The starting design is a nanobody that sits across a helical surface of an Hpt protein from Roseibium, touching it with all three CDR loops. Structures and binding outcomes here all come from computer prediction, not laboratory measurement.

Target: MAQSAAVRTADFPRTSPPIDLVQLATNTLGNRDLEIQVLQMFKSQASNMLARLIAEADRNEQKRLVHTMKGSARAIGAVTVAHECERAEQQLAGPDAPSFAKLQAAISLANAYIDDLTSS

Starting nanobody: EVQLLESGGGLVQPGGSLRLSCAASGRTSSIYNMAWFRQAPGKERELVSEIFLGIYTDYADSVKGRFTISRDNSKNTLYLQMNSLKPEDTAVYYCNAGTFDGGDFYEYWGQGTLVTVSS

Numbering is sequential along each chain, with no antibody scheme. In CDR2, Leu53 and Ile55 cover a hydrophobic patch around target Val38 and Ala75. Binder Phe52 rests against target Thr68 and Gly71, Tyr56 lies along target Arg74, and Glu50 hydrogen-bonds to target His67. CDR1's Tyr32 touches target Gln45, Met49 and Thr68. In CDR3, Phe100 and Phe105 meet the target helix carrying Asn48 and Met49, while Glu107 forms a salt bridge with target Arg64.

## Variant 1: S30G + L53Y

With S30G + L53Y, predicted binding improves. Binder Tyr53 keeps leucine's contacts with target Val38, Met41, Ser72 and Ala75, reaches Phe42 and Ile76, and hydrogen-bonds to Gln45. A larger ring with a polar tip plausibly suits this greasy hollow and its polar rim. Binder position 30 makes no stable contact either way, though its contribution can't be separated. Both swaps carry forward.

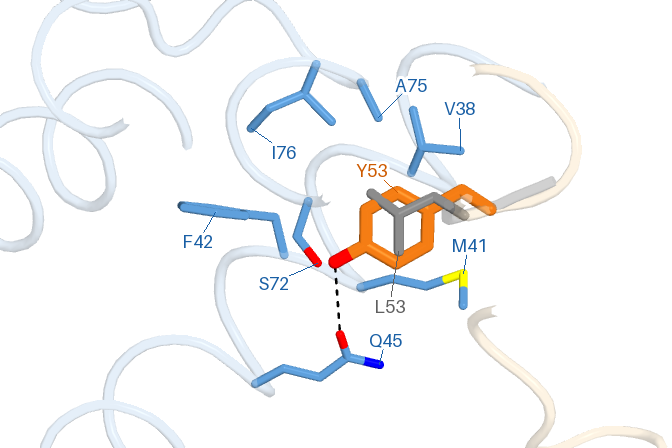
L53Y, with the old side chain gray and the new one orange, among target Val38, Met41, Phe42, Gln45 and Ile76 in blue. Only one of the repeated predictions is pictured each time, with dashes for its possible hydrogen bonds; the text follows the consensus of the predictions, so the two can differ.

## Variant 2: F52Y + Y53I + I55M

The computed effect of F52Y + Y53I + I55M is strongly negative. The nanobody can't be placed reliably, so there are no new contacts to read. Reshaping three neighbors that covered the target around Val38, Ser72 and Ala75 may spoil CDR2's fit.

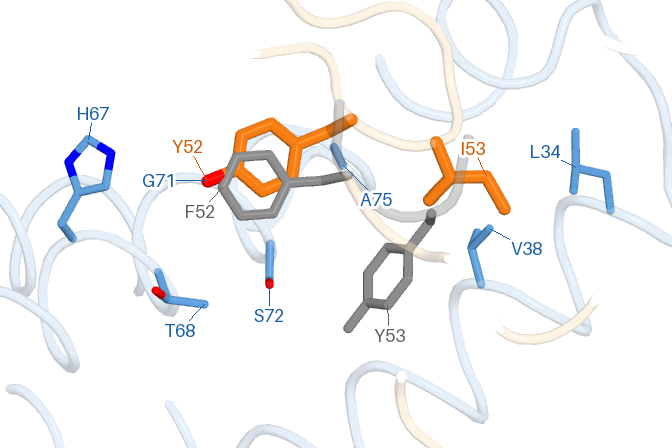
Y53I and F52Y near target Val38, His67, Thr68, Ser72 and Ala75.

## Variant 3: G98R + E107D

Relative to the best design so far, G98R + E107D is predicted to bind far worse. Where glycine made no lasting contact, binder Arg98 hydrogen-bonds to target Thr68 but approaches the likewise positive target Arg64. Neither acid at binder position 107 holds a steady contact here, so uncompensated repulsion is one possible cause.

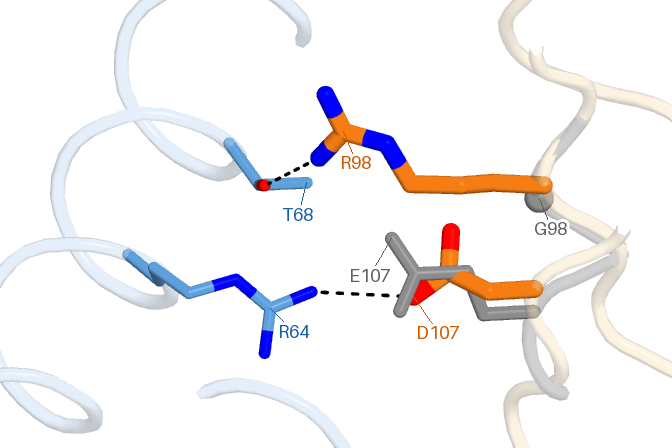
G98R and E107D beside target Arg64 and Thr68.

## Variant 4: Y32F + N33V

What Y32F + N33V does, basically, is leave predicted binding as it was. Binder Phe32 keeps target Gln45 and Thr68 and adds Met49, while position 33 stays off the interface. Binder Glu107 regains its salt bridge, but Phe105 loses target Gln45, Asn48 and Met49. Gains and losses may cancel, and the pair isn't kept.

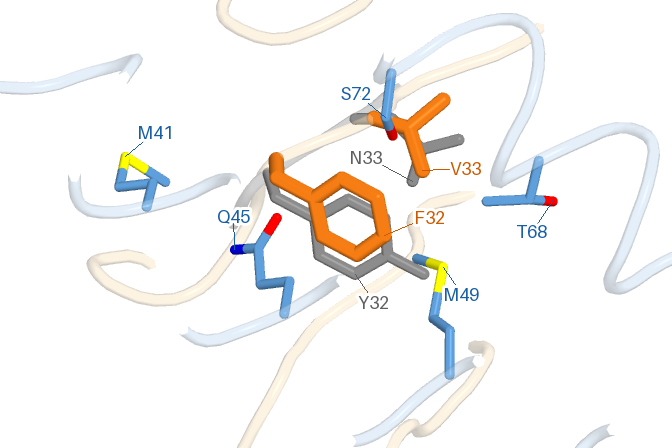
Y32F and N33V near target Gln45, Met49 and Thr68.

## Variant 5: Y53H + Y56R + F100N

In the model, Y53H + Y56R + F100N performs far worse than the best design so far. Binder His53 makes hydrogen bonds but gives up target Val38, Phe42, Ala75 and Ile76. Binder Arg56 puts positive charge beside target Arg74, and Asn100 only grazes the helix that phenylalanine covered. Lost nonpolar contact and repulsion could both contribute.

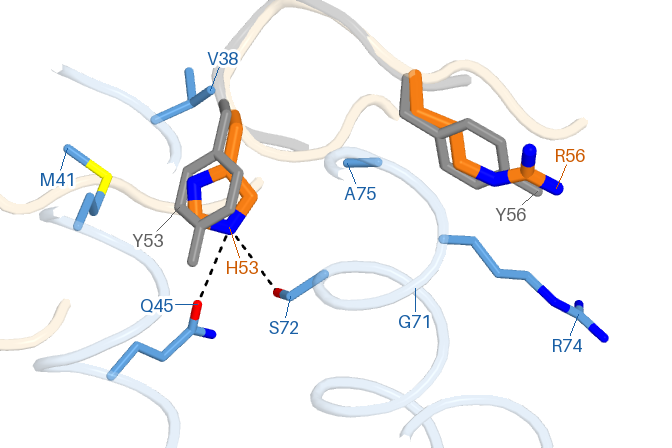
Y53H and Y56R with target Met41, Gln45, Ser72 and Arg74.

## Variant 6: Y32F + G98R

With Y32F + G98R, modelled binding improves. Binder Phe32 touches target Gln45 and Thr68 just as tyrosine did. Binder Arg98 leans on and hydrogen-bonds to target Thr68, still near Arg64, but this time binder Glu107 bridges to that arginine, perhaps offsetting the repulsion. The backbone of binder Gly103 also bonds to target Asn48. Both swaps stay, although neither one's earlier pairing helped.

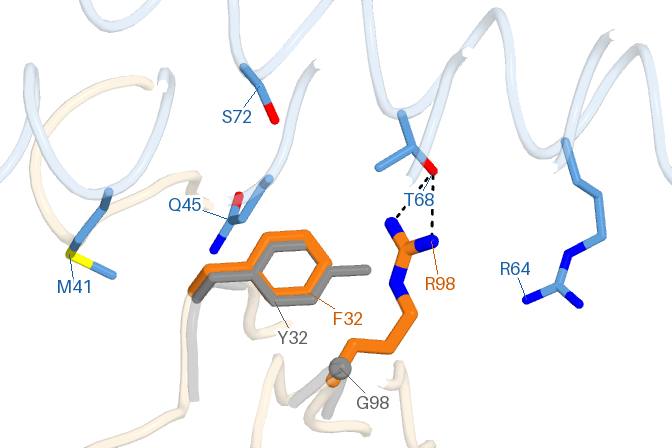
Y32F and G98R with target Gln45, Arg64 and Thr68.

## Variant 7: Y53L + I55V

The effect of Y53L + I55V on predicted binding is sharply negative, and no dependable bound arrangement emerges. Leucine was tolerated in the starting binder, so the trouble may be shrinking both side chains over target Val38 and Ala75 together.

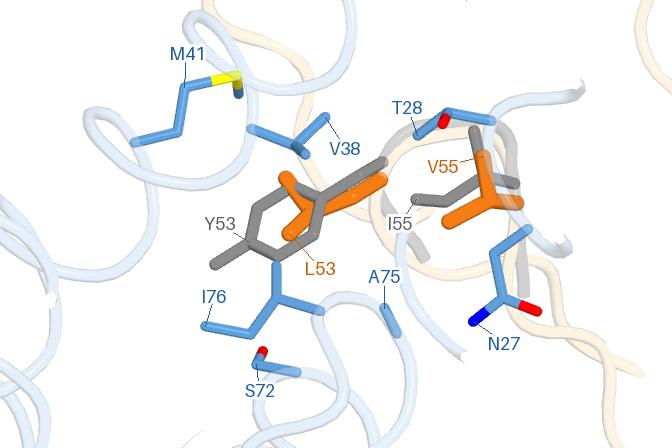
Y53L and I55V, laid onto the earlier design's pose, near target Asn27, Val38, Met41 and Ala75.

## Variant 8: F32W + Y53D + F105A

Compared with the best design so far, F32W + Y53D + F105A is expected to bind far worse. Its placement is too uncertain to assign contacts. Binder Asp53 would bring charge into a largely hydrophobic hollow, and Ala105 would remove a ring spanning target Gln45 to Arg52, but no swap can be blamed individually.

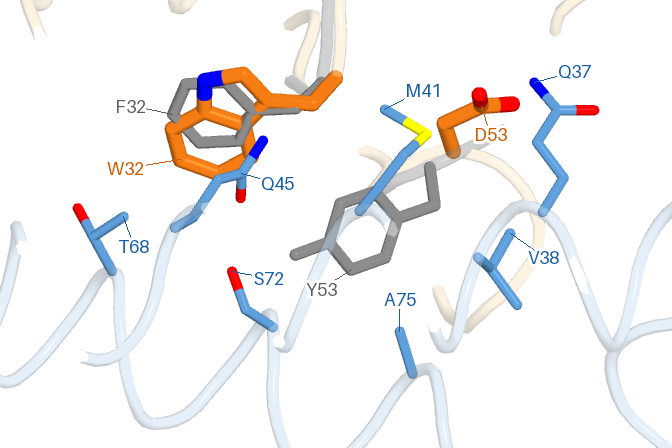
Y53D and F32W, superimposed on the earlier design's pose, near target Val38, Met41, Gln45 and Thr68.

## Variant 9: N33V + T99S + E107D

What N33V + T99S + E107D does is boost predicted binding. Local changes are small: binder Val33 brushes target Thr68, Ser99 stays out of contact, and Asp107 retains the bridge to target Arg64. Elsewhere, binder Phe32 gains target Met49, Glu50 settles against target His67, and Phe105 adds a backbone hydrogen bond with target Arg52. That suggests the loops seat better. All three swaps carry forward.

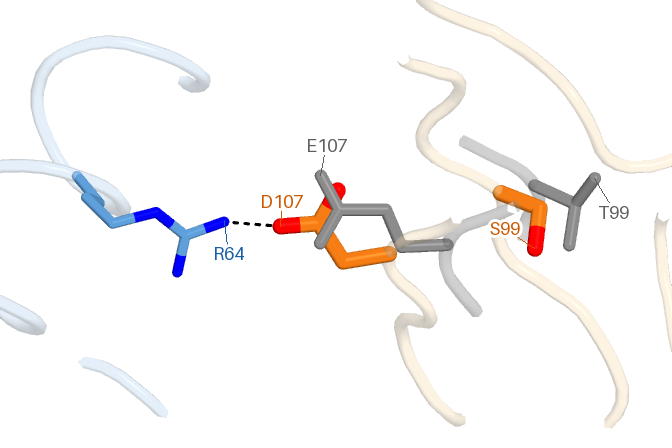
E107D and T99S with target Arg64.

## Variant 10: R98G + F100I

Against the target, R98G + F100I is predicted to perform worse than the best design so far. Binder Gly98 can't supply arginine's hydrogen bond to target Thr68, and Ile100 no longer reaches target Ser44. Binder Phe105 also slips off target Gln45 and Asn48, so CDR3 seems to loosen more widely.

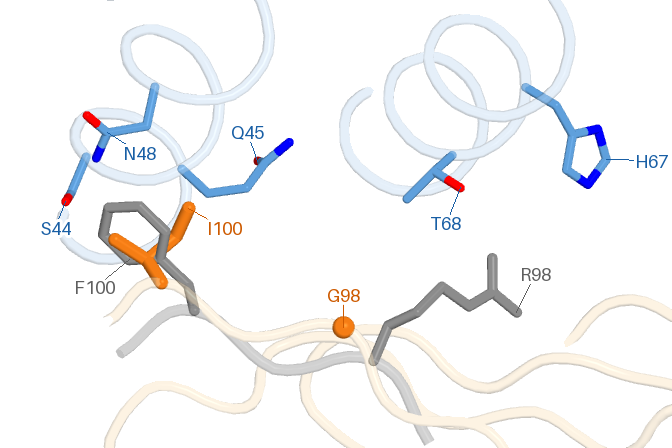
F100I and R98G with target Ser44, Gln45, Asn48 and Thr68.

## Variant 11: F52S + F105N

With F52S + F105N, computed binding suffers badly. Binder Ser52 only skims the surface, whereas the ring rested on target Thr68 and Gly71. Glycine leaves a flat spot on a helix that a ring can cover well. Binder Asn105 makes backbone hydrogen bonds with target Asn48 and Arg52 but loses Gln45. The added polar contacts apparently can't replace both rings.

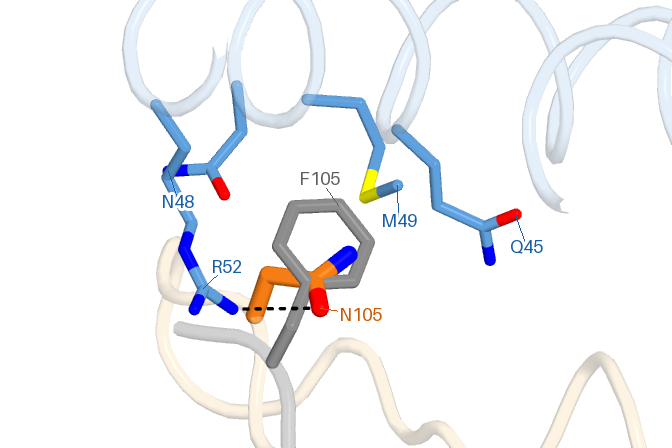
F105N beside target Gln45, Asn48, Met49 and Arg52.

## Variant 12: Y56S + F100Q

The modelled effect of Y56S + F100Q is negative. Binder Ser56 keeps target Ala75 but loses Arg74, whose long, flat-ended side chain suits an aromatic partner. Binder Gln100 hydrogen-bonds to target Ser44 but leaves Asn48, and the backbone bond with target Arg52 disappears. Reduced surface coverage is a likely cost.

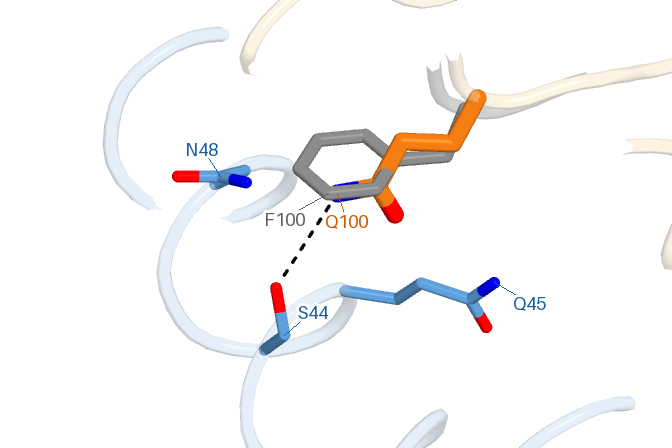
F100Q beside target Ser44, Gln45 and Asn48.

## Variant 13: G103N + D107G

Relative to the best design so far, G103N + D107G is predicted to bind worse. Binder position 103 remains only lightly in touch, while Gly107 forfeits the salt bridge to target Arg64. Binder Phe105 trades target Gln45, Asn48 and Met49 for Leu65, hinting that CDR3 has shifted.

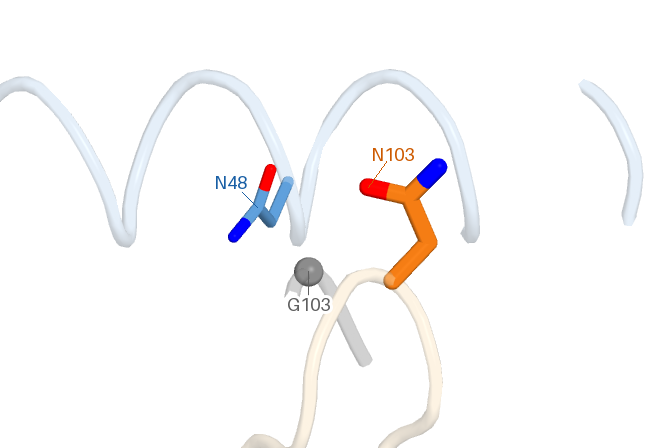
G103N next to target Asn48.

## Variant 14: F32V + F105H

Basically, F32V + F105H leaves computed binding about where it was. Binder Val32 retains only target Gln45, and His105 just grazes target Arg52. New interactions may compensate: binder Gly30 makes a backbone hydrogen bond to target Gln45, which binder Tyr53 releases, and Arg98 engages target Glu61 and the backbone of Arg64. Neither swap is adopted.

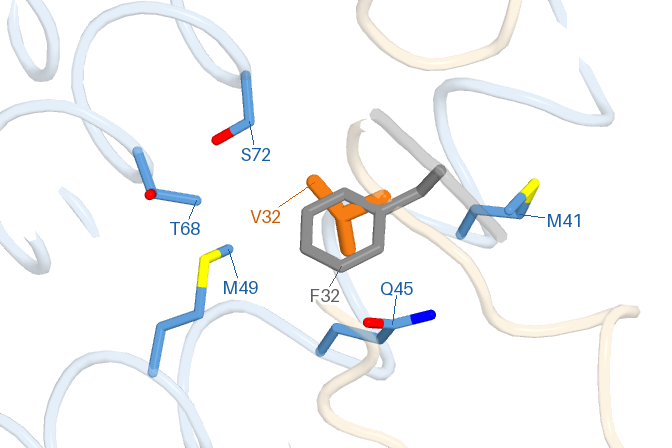
F32V near target Gln45, Met49 and Thr68.

## Variant 15: F32Y + E50P + R98F

In the prediction, F32Y + E50P + R98F fares far worse than the best design so far. Binder Pro50 loses target His67 and may distort its own strand. Binder Phe98 touches target Arg64 and Thr68 without arginine's hydrogen bond, and Tyr32 drops target Met49. Their individual costs remain unresolved.

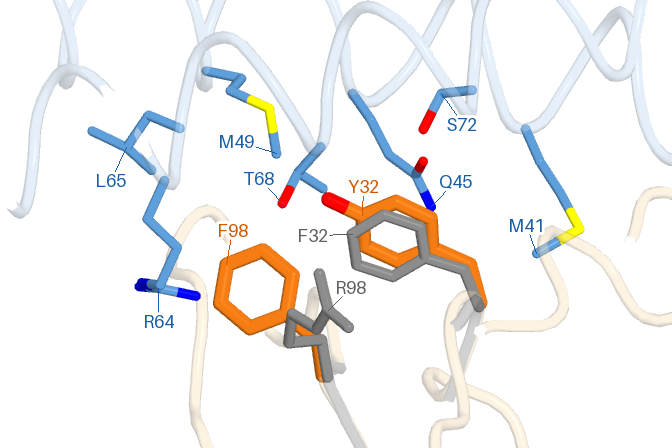
F32Y and R98F with target Gln45, Met49, Arg64 and Thr68.

## Variant 16: F52W + F100S + D107T

With F52W + F100S + D107T, predicted binding suffers heavily. Binder Trp52 adds target Ser72, but nearby Glu50 lets go of target His67, possibly through crowding. Binder Ser100 replaces broad ring contact with a hydrogen bond to target Gln45, and Thr107 loses the bridge to target Arg64.

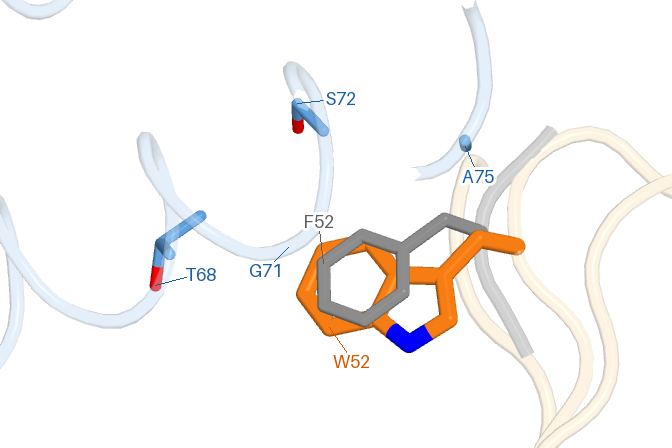
F52W against target Thr68, Gly71, Ser72 and Ala75.

## Variant 17: F32W + I55F + G103K

The predicted effect of F32W + I55F + G103K is roughly neutral. Binder Trp32 adds a hydrogen bond to target Ser72, Phe55 extends to target Thr28, and Lys103 stays peripheral. Meanwhile binder Tyr53 loses target Phe42, and Phe105 loses its backbone bond with target Arg52. It looks like an even trade, and the swaps aren't kept.

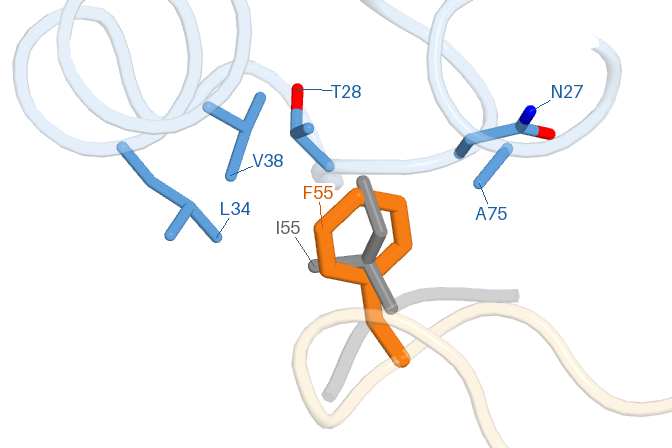
I55F among target Asn27, Thr28, Leu34, Val38 and Ala75.

## What this target wants

The best design overall is variant 9, predicted to bind far better than the start, with a confidently modelled interface. It carries S30G + Y32F + N33V + L53Y + G98R + T99S + E107D.

Final nanobody: EVQLLESGGGLVQPGGSLRLSCAASGRTSGIFVMAWFRQAPGKERELVSEIFYGIYTDYADSVKGRFTISRDNSKNTLYLQMNSLKPEDTAVYYCNARSFDGGDFYDYWGQGTLVTVSS

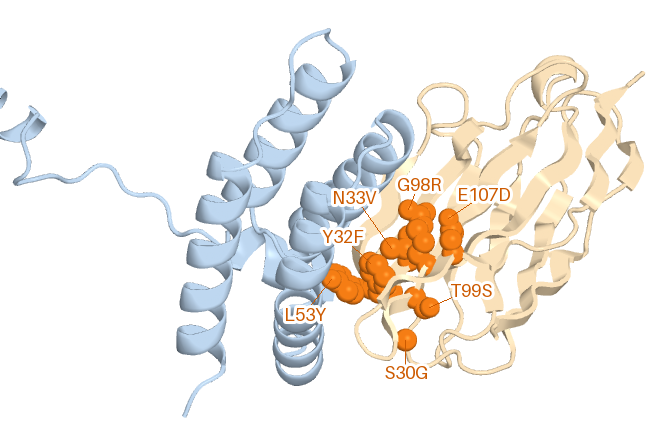
The final complex, with the target pale blue, the binder pale orange and side chains that differ from the start as orange spheres.

The predictions favor an aromatic, hydrophobic CDR2. Tyrosine at binder position 53 fills the target hollow lined by Val38, Met41, Phe42 and Ile76 while bonding to Gln45. Around it, they favor phenylalanine at 52 over target Gly71, a bulky hydrophobe at 55, tyrosine at 56 along target Arg74, and glutamate at 50 for target His67.

In CDR3, they favor phenylalanine at 100, plus arginine at 98 bonded to target Thr68 when an acid at 107 engages target Arg64. Context matters: the Arg98 and Asp107 pair fares badly in variant 3 yet belongs to the final binder. Binder position 32 accepts several hydrophobic sizes, and 105 tolerates histidine in one combination.

Since every variant combines swaps, these preferences are inferences. The modelling argues against shrinking the CDR2 side chains, exchanging interface rings for small polar residues, and placing positive charge near the target's arginines without a compensating acid.